Designing a minibinder for a thioredoxin domain-containing protein

A methionine on a target helix sits at the heart of this site, with a phenylalanine and a tryptophan in nearby loops. The target is a thioredoxin domain-containing protein from leotiomyceta, and the binder is an 89-residue minibinder. Every structure and outcome here is a model's prediction rather than a laboratory finding.

Target sequence: MLTAALSVRRPDDFHTYQLLSSSARTPLITLWTTSWCGTCRVVAPLIRSIVESGVGEAEGGVAYCTVEFDAPDVMGGGLGMTYMISSIPTLLSFDNQEAQIQTKVHDAKKLADRAFLEEWIRTEARRHGQRGGGGSGGVFGGLFGGFK

Starting binder: NSPEERARIEKRIRQVRMVLEYLLMMARILMKPAPGEDEVKPFDLEEVLKMSEAELRKKFANFYSKAQFEVFIELLVKFAKEYLDLLAQ

Modelled complex:
Amino acid sequence: MLTAALSVRRPDDFHTYQLLSSSARTPLITLWTTSWCGTCRVVAPLIRSIVESGVGEAEGGVAYCTVEFDAPDVMGGGLGMTYMISSIPTLLSFDNQEAQIQTKVHDAKKLADRAFLEEWIRTEARRHGQRGGGGSGGVFGGLFGGFK
Amino acid sequence: NSPEERARIEKRIRQVRMVLEYLLMMARILMKPAPGEDEVKPFDLEEVLKMSEAELRKKFANFYSKAQFEVFIELLVKFAKEYLDLLAQ
């Protein structure tokens, strides 16, 4: 839960969230943003609201963060290039620290569509294979849903 | 040049070109579009490689943030110099 509240401004923080996500066996979904992006001001809280409402928990849960594409350390560290971020906003999932390019979303209409985002999040939550069911996930769990 | 050294040089040329192409795409995200446009038009790497740092600063001046502009220019000049140096080998 705590990691969902913070925006990533440094590659080290991004890699920490990746490790926490893979240790918890839950995907990390990431929204790539800039400080001037008007669309981001709508999309970021929409996704946060969906995750916090428990969508995806029955499927295993997700962790969520935003990444500041325009932060100096993100720019200089080449983080956007590593994951081929070519437009803002972009929604990209990571499963066991591996970018899920096939389900990347950068279409503004989809990113503003709550029903699409809910189904997308459920799909991404299913990626980790071994879970007992709802009750762990991005909001709950021991060490971020990590024991069991 | 040994075959191993040649292979390393050629791989680095490809990597640096990829970095340069990405930097030009990054600039399109971080720069303000021209009035009346909804996006910044693509940049031509071959044209960029012919420019001095002073010319590059003029071409890419219209960033939303001066701090981001300075980071971008430093990276662009660094990798452009490396690319041209590698090609001269």

At the start, binder helix 1 meets target M75, F69 and their neighbours, helix 4 also reaches M75, and a loop touches target W36. All swaps are in the binder, and each mutant is compared with the parent sequence, the best design so far.

Q: What does Y22→D in helix 1 do?

A: The mutant ranks far worse. Binder Y22 lies against target G80 and M81 and hydrogen-bonds to their backbone and that of I85. With aspartate, the binder cannot be placed reliably, probably because this short, charged side chain lacks the ring's reach and surface.

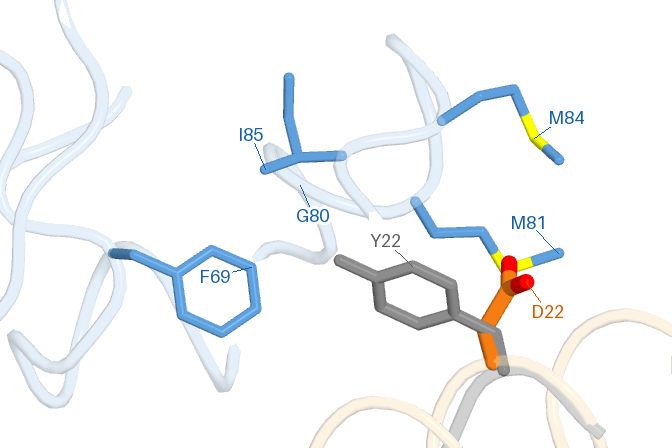
Y22→D overlaid on the earlier pose, with the old side chain gray, the new one orange, and target residues including G80, M81 and I85 blue. These views use one predicted model apiece and draw its polar contacts as dashes; the description keeps to bonds found in a majority of the models.

Q: How does I29→V in helix 1 fare?

A: Predicted binding is far weaker. Isoleucine nestles among target F69, S86 and I88, while valine leaves the complex uncertain. Only one carbon is removed, which suggests that this spot needs filling.

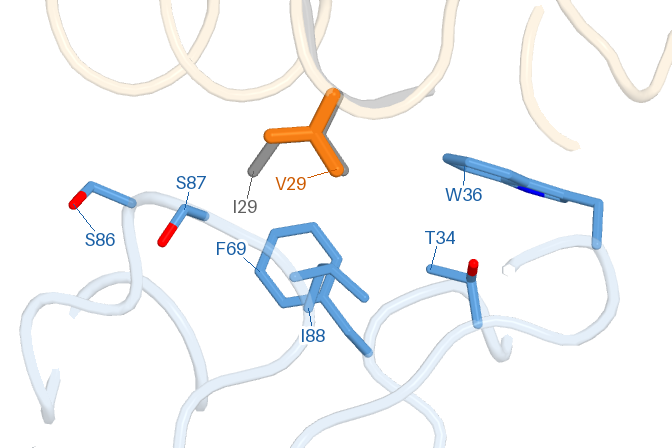
I29→V near target F69, S86 and I88.

Q: What follows from Y22→R/Y64→R?

A: The pair ranks far worse. The tyrosines, in helix 1 and a loop, meet target G80, M81 and I85, and target W36, respectively. No dependable pose remains. Charged chains may be poor substitutes for rings here, though neither swap is tested alone.

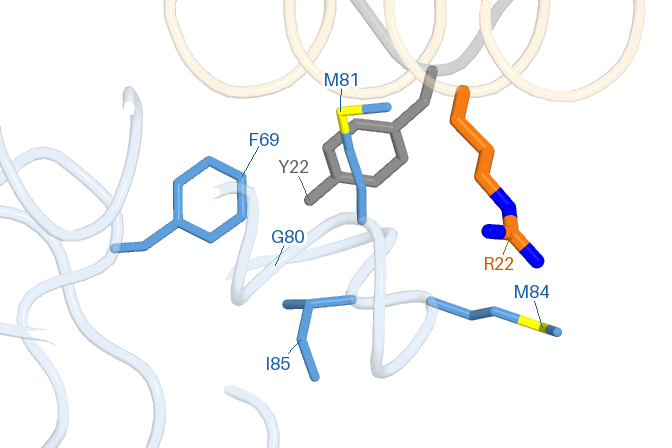
Y22→R near target G80, M81 and I85.

Q: What about I29→D/L75→G?

A: This mutant is predicted to bind far worse, and its placement is unclear. Aspartate would bring charge beside the nonpolar target F69 and I88. Glycine removes a leucine that grazes target M75 and G76, and may loosen helix 4. Either could be responsible.

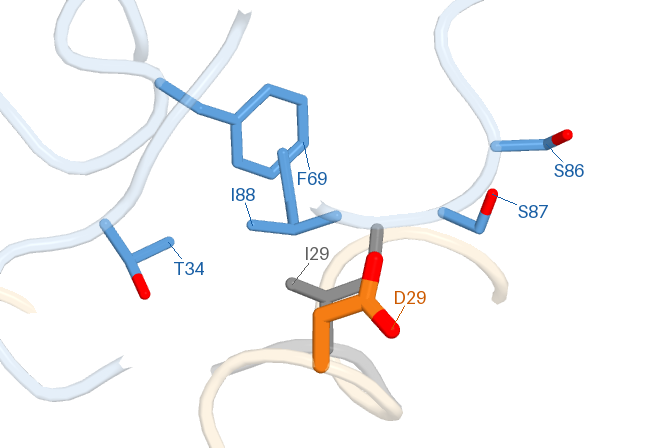
I29→D overlaid on the earlier pose, beside target F69, S86 and I88.

Q: How does L30→H/L75→K compare?

A: It ranks far worse. Binder L30, in helix 1, contacts target W36, F69, D70 and M75, while L75 sits at the edge of the site. The mutant has no trustworthy pose, perhaps because polar groups suit this oily surface poorly.

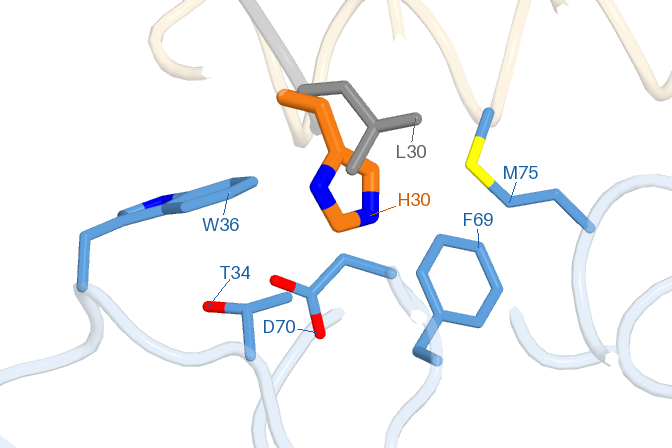
L30→H overlaid on the earlier pose, beside target W36, F69, D70 and M75.

Q: What does A80→K in helix 4 do?

A: Predicted binding is far stronger, and this becomes the parent sequence. Neither alanine nor lysine keeps steady contact with the target. Elsewhere, binder Q15, V19 and L75 gain contacts with target L143, F144 and G76, respectively. The effect appears indirect, and the contacts do not reveal how lysine causes it.

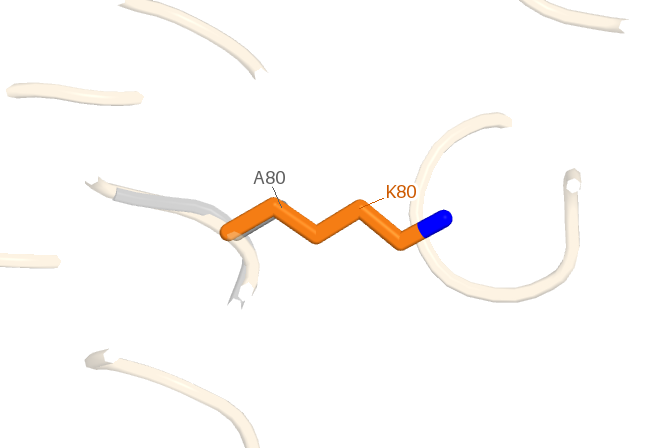
A80→K with the old binder overlaid on the new pose and no target residue close enough to draw.

Q: How does L75→R in helix 4 fare?

A: The mutant ranks far worse. Arginine keeps leucine's contact with target G76 and adds hydrogen bonds to the backbone of target M75 and G76. However, binder M26 loses target M75, and binder Q68 stops resting against target D70. The new bonds apparently cannot repay the disturbed packing.

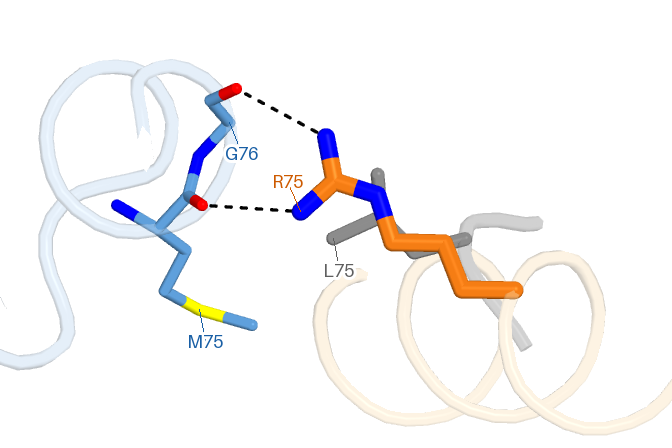
L75→R near target M75 and G76.

Q: What comes of Q68→M in helix 4?

A: Predicted binding is much weaker. Methionine still touches target D70 and M75 and adds P72, but it cannot make glutamine's hydrogen bond to the D70 backbone. Binder L75 also loses target G76. A polar side chain may fit better beside the target's aspartate.

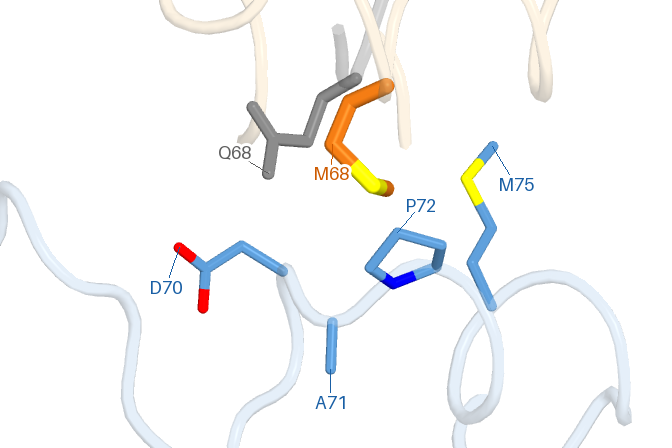
Q68→M near target D70, P72 and M75.

Q: What happens with I29→M?

A: It ranks about the same, so isoleucine stays. Methionine retains target F69 and S86 while exchanging I88 for I85 and S87. Taken with the valine result, this suggests that enough nonpolar bulk matters more than exact shape.

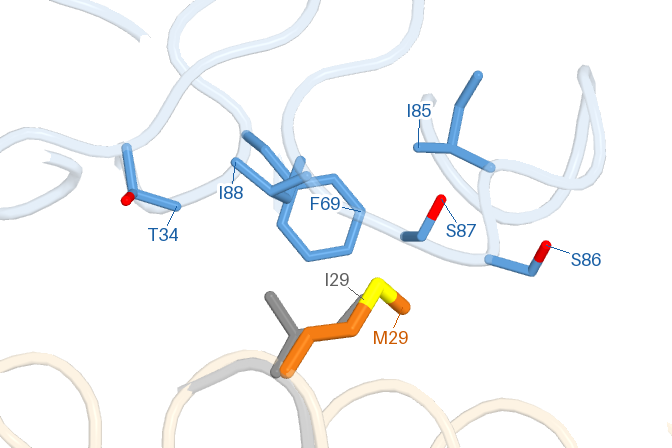
I29→M near target F69, I85, S86, S87 and I88.

Q: How does A67→E in helix 4 compare?

A: This mutant is predicted to bind better and is carried forward. Alanine has no lasting target contact, whereas glutamate reaches target P72, plausibly laying its carbon stem against the proline ring. Binder L75 also gains target F147.

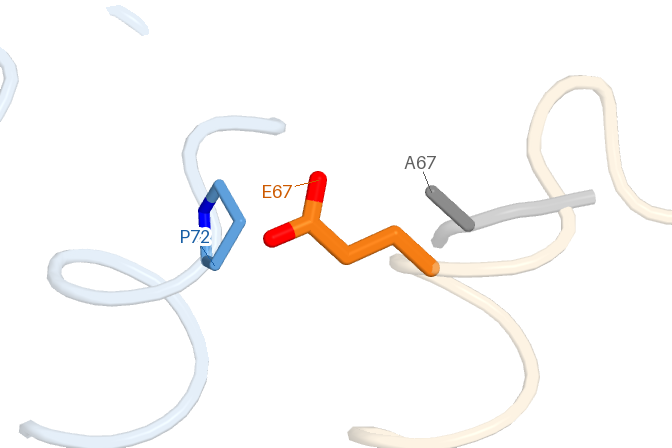
A67→E near target P72.

Q: What does D38→E in a binder loop do?

A: Predicted binding is essentially unchanged, and the swap is not kept. Neither acidic residue steadily touches the target. Binder L30 and Q68 both lose target W36, which suggests that those contacts are dispensable.

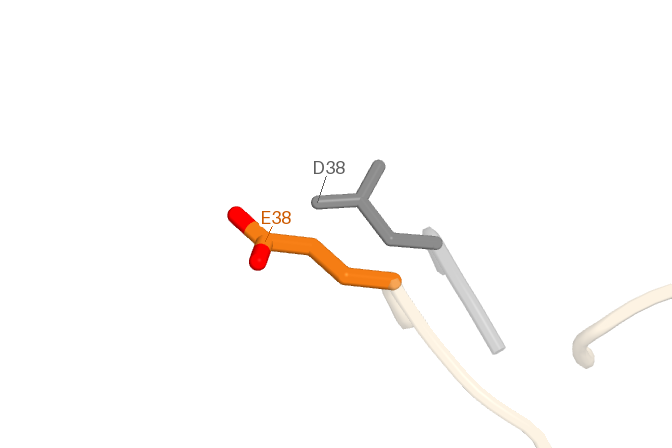
D38→E, with no target residue close enough to draw.

Q: What about F72→D in helix 4?

A: It ranks far worse, with no reliable arrangement of the complex. Phenylalanine only brushes target M75, so direct contact explains little. The ring may support the binder's own fold, or a charge may be unwelcome near that methionine.

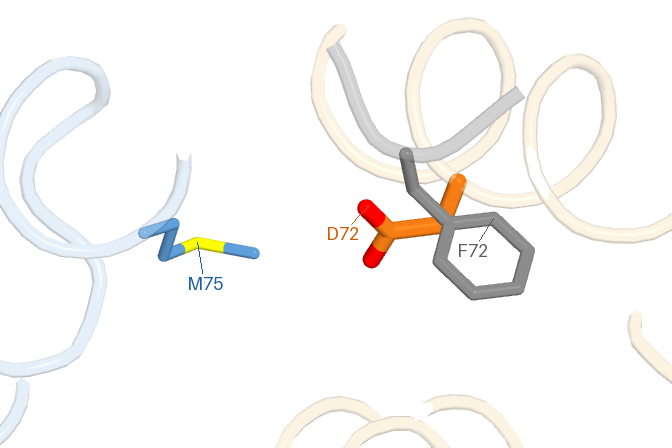
F72→D near target M75.

Q: How does M18→Q in helix 1 fare?

A: The ranking hardly moves, and methionine is retained. Both side chains touch target F140. They are similar in length, and this position seems to tolerate a polar tip.

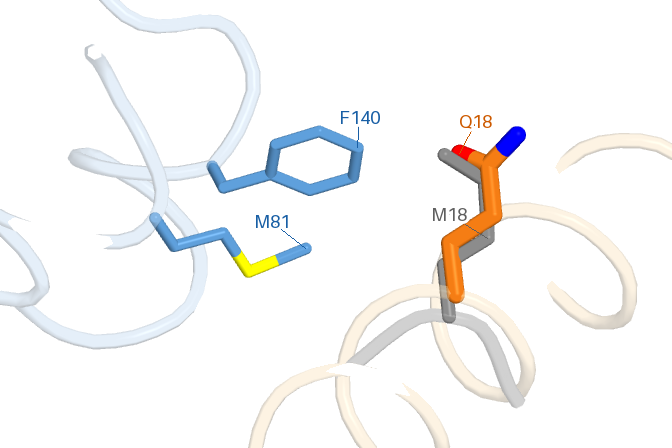
M18→Q near target M81 and F140.

Q: What follows from M26→I/L30→Q in helix 1?

A: Predicted binding is far weaker. Both original residues press against target F69 and M75, with L30 also reaching W36 and D70. The mutant cannot be positioned with confidence. Branching at 26 or polarity at 30 could spoil the fit, but their effects are not separated.

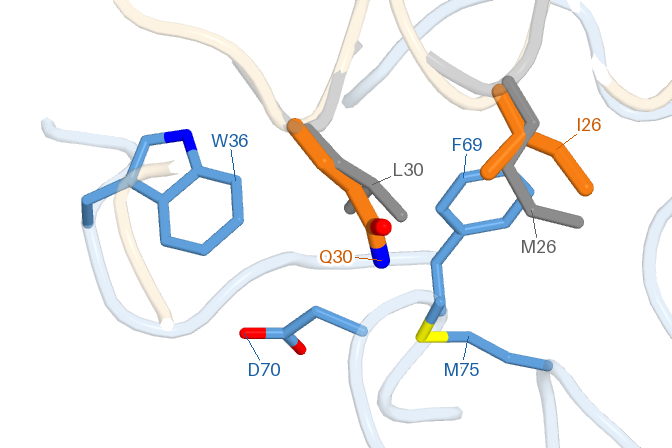
M26→I/L30→Q overlaid on the earlier pose, beside target W36, F69, D70 and M75.

Q: What does L75→R do now that the parent sequence carries E67?

A: Again it ranks far worse. Leucine here contacts target G76, F144 and F147, while arginine keeps only G76. Binder M18 and V19 also lose target F140 and L143, respectively. In both backgrounds, arginine seems to disrupt packing beyond its own position.

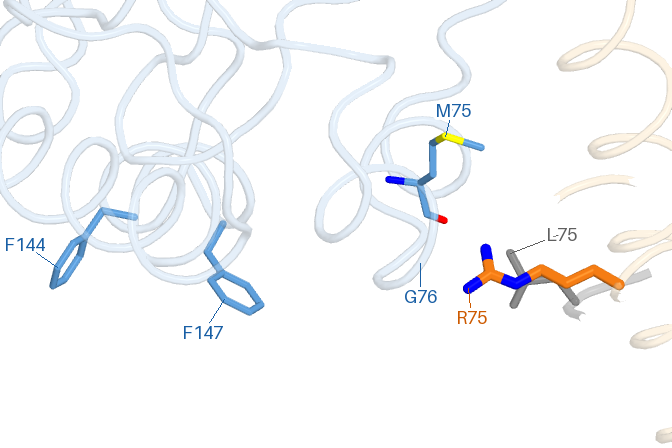
L75→R near target M75, G76, F144 and F147.

Q: How does E67→R/K78→N in helix 4 compare?

A: The pair is predicted to bind worse. Arginine still touches target P72, but asparagine gives up lysine's contact with target F147. Binder L75 loses F147 too, and binder M18 loses target F140. The cost could come from reversing the charge at 67, shortening 78, or both.

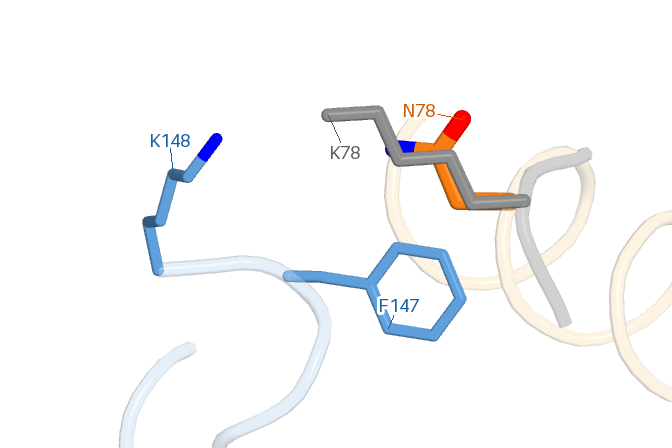
K78→N near target F147 and K148.

Q: What happens with Q15→N/E67→I?

A: This mutant ranks worse. In helix 1, asparagine loses glutamine's contact with target L143, while isoleucine at 67 only skims target P72. Binder M18, V19 and Q68 lose target F140, L143 and W36, respectively. Shorter reach may matter, though neither swap can be singled out.

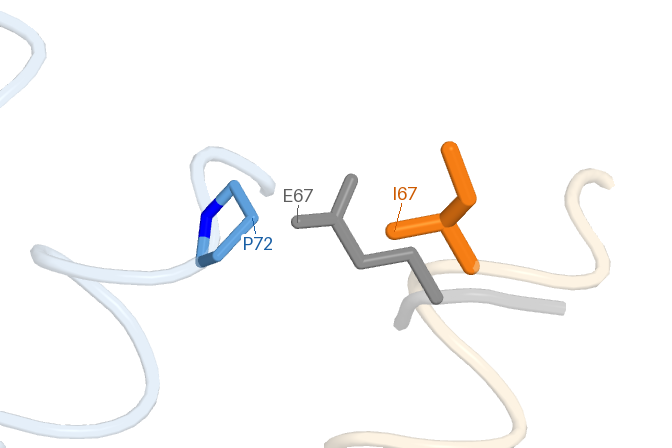
E67→I near target P72.

Q: What comes of Q15→E/Q68→S?

A: Predicted binding is stronger, and both swaps enter the parent sequence. Serine keeps target D70 and M75 but drops W36, as does binder L30. Binder positions 15 and 19 both lose target L143. These losses do not explain the gain. A small polar residue may sit comfortably beside target D70, but the credit cannot be divided between the swaps.

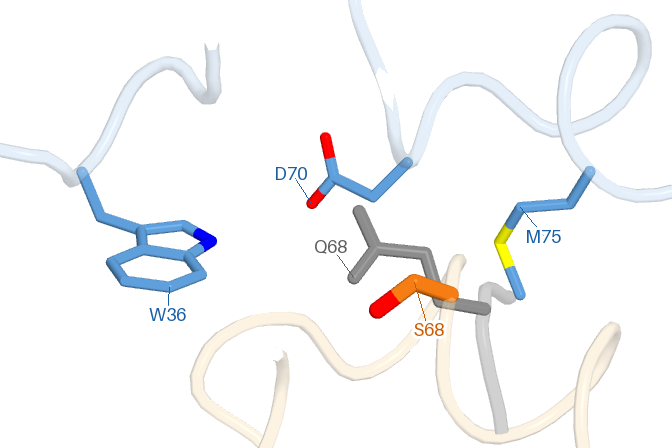
Q68→S near target W36, D70 and M75.

Q: How does Y64→F in the loop fare?

A: It ranks about level, so tyrosine stays. Either ring rests against target W36, suggesting that the hydroxyl adds little. Binder K78 gains a hydrogen bond to the backbone of target G146 without evident benefit.

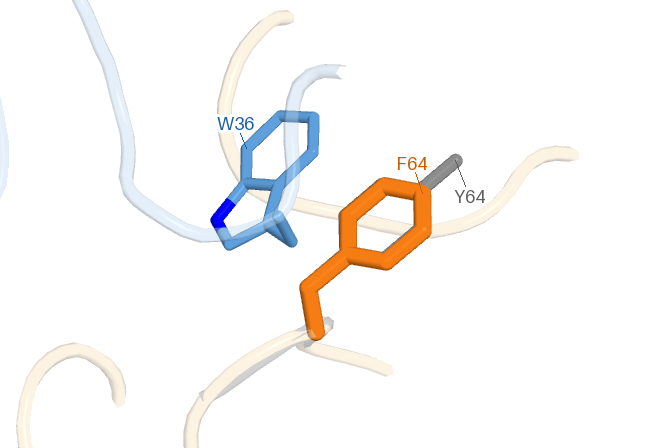
Y64→F near target W36, with the old binder overlaid on the new pose.

The best design overall carries Q15→E/A67→E/Q68→S/A80→K. It ranks far better than the start, and its interface is predicted with confidence.

Final binder: NSPEERARIEKRIREVRMVLEYLLMMARILMKPAPGEDEVKPFDLEEVLKMSEAELRKKFANFYSKESFEVFIELLVKFKKEYLDLLAQ

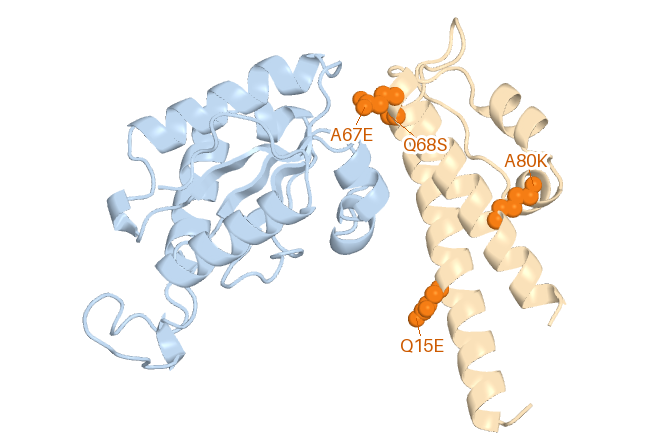
The final complex, with the target pale blue, the binder pale orange and side chains that differ from the start as orange spheres.

The predictions favor a nonpolar centre, with binder M26, I29 and L30 covering target F69, and binder M26, L30, V71 and L75 gathered around target M75. Position 29 accepts isoleucine or methionine, while valine appears too small. Aromatic residues flank this centre: binder Y22 hydrogen-bonds to the backbone of target G80 and I85, and either tyrosine or phenylalanine at 64 serves target W36.

On helix 4, the predictions favor glutamate at 67 against target P72, a polar residue at 68 beside target D70, and lysine at 80, despite its lack of steady contact. Serine at 68 is supported only together with glutamate at 15. They disfavor aspartate at 22 or 72, methionine at 68 and arginine at 75, even when that arginine adds hydrogen bonds. On the less direct evidence of paired swaps, they also favor keeping polar or charged groups out of positions 29 and 30.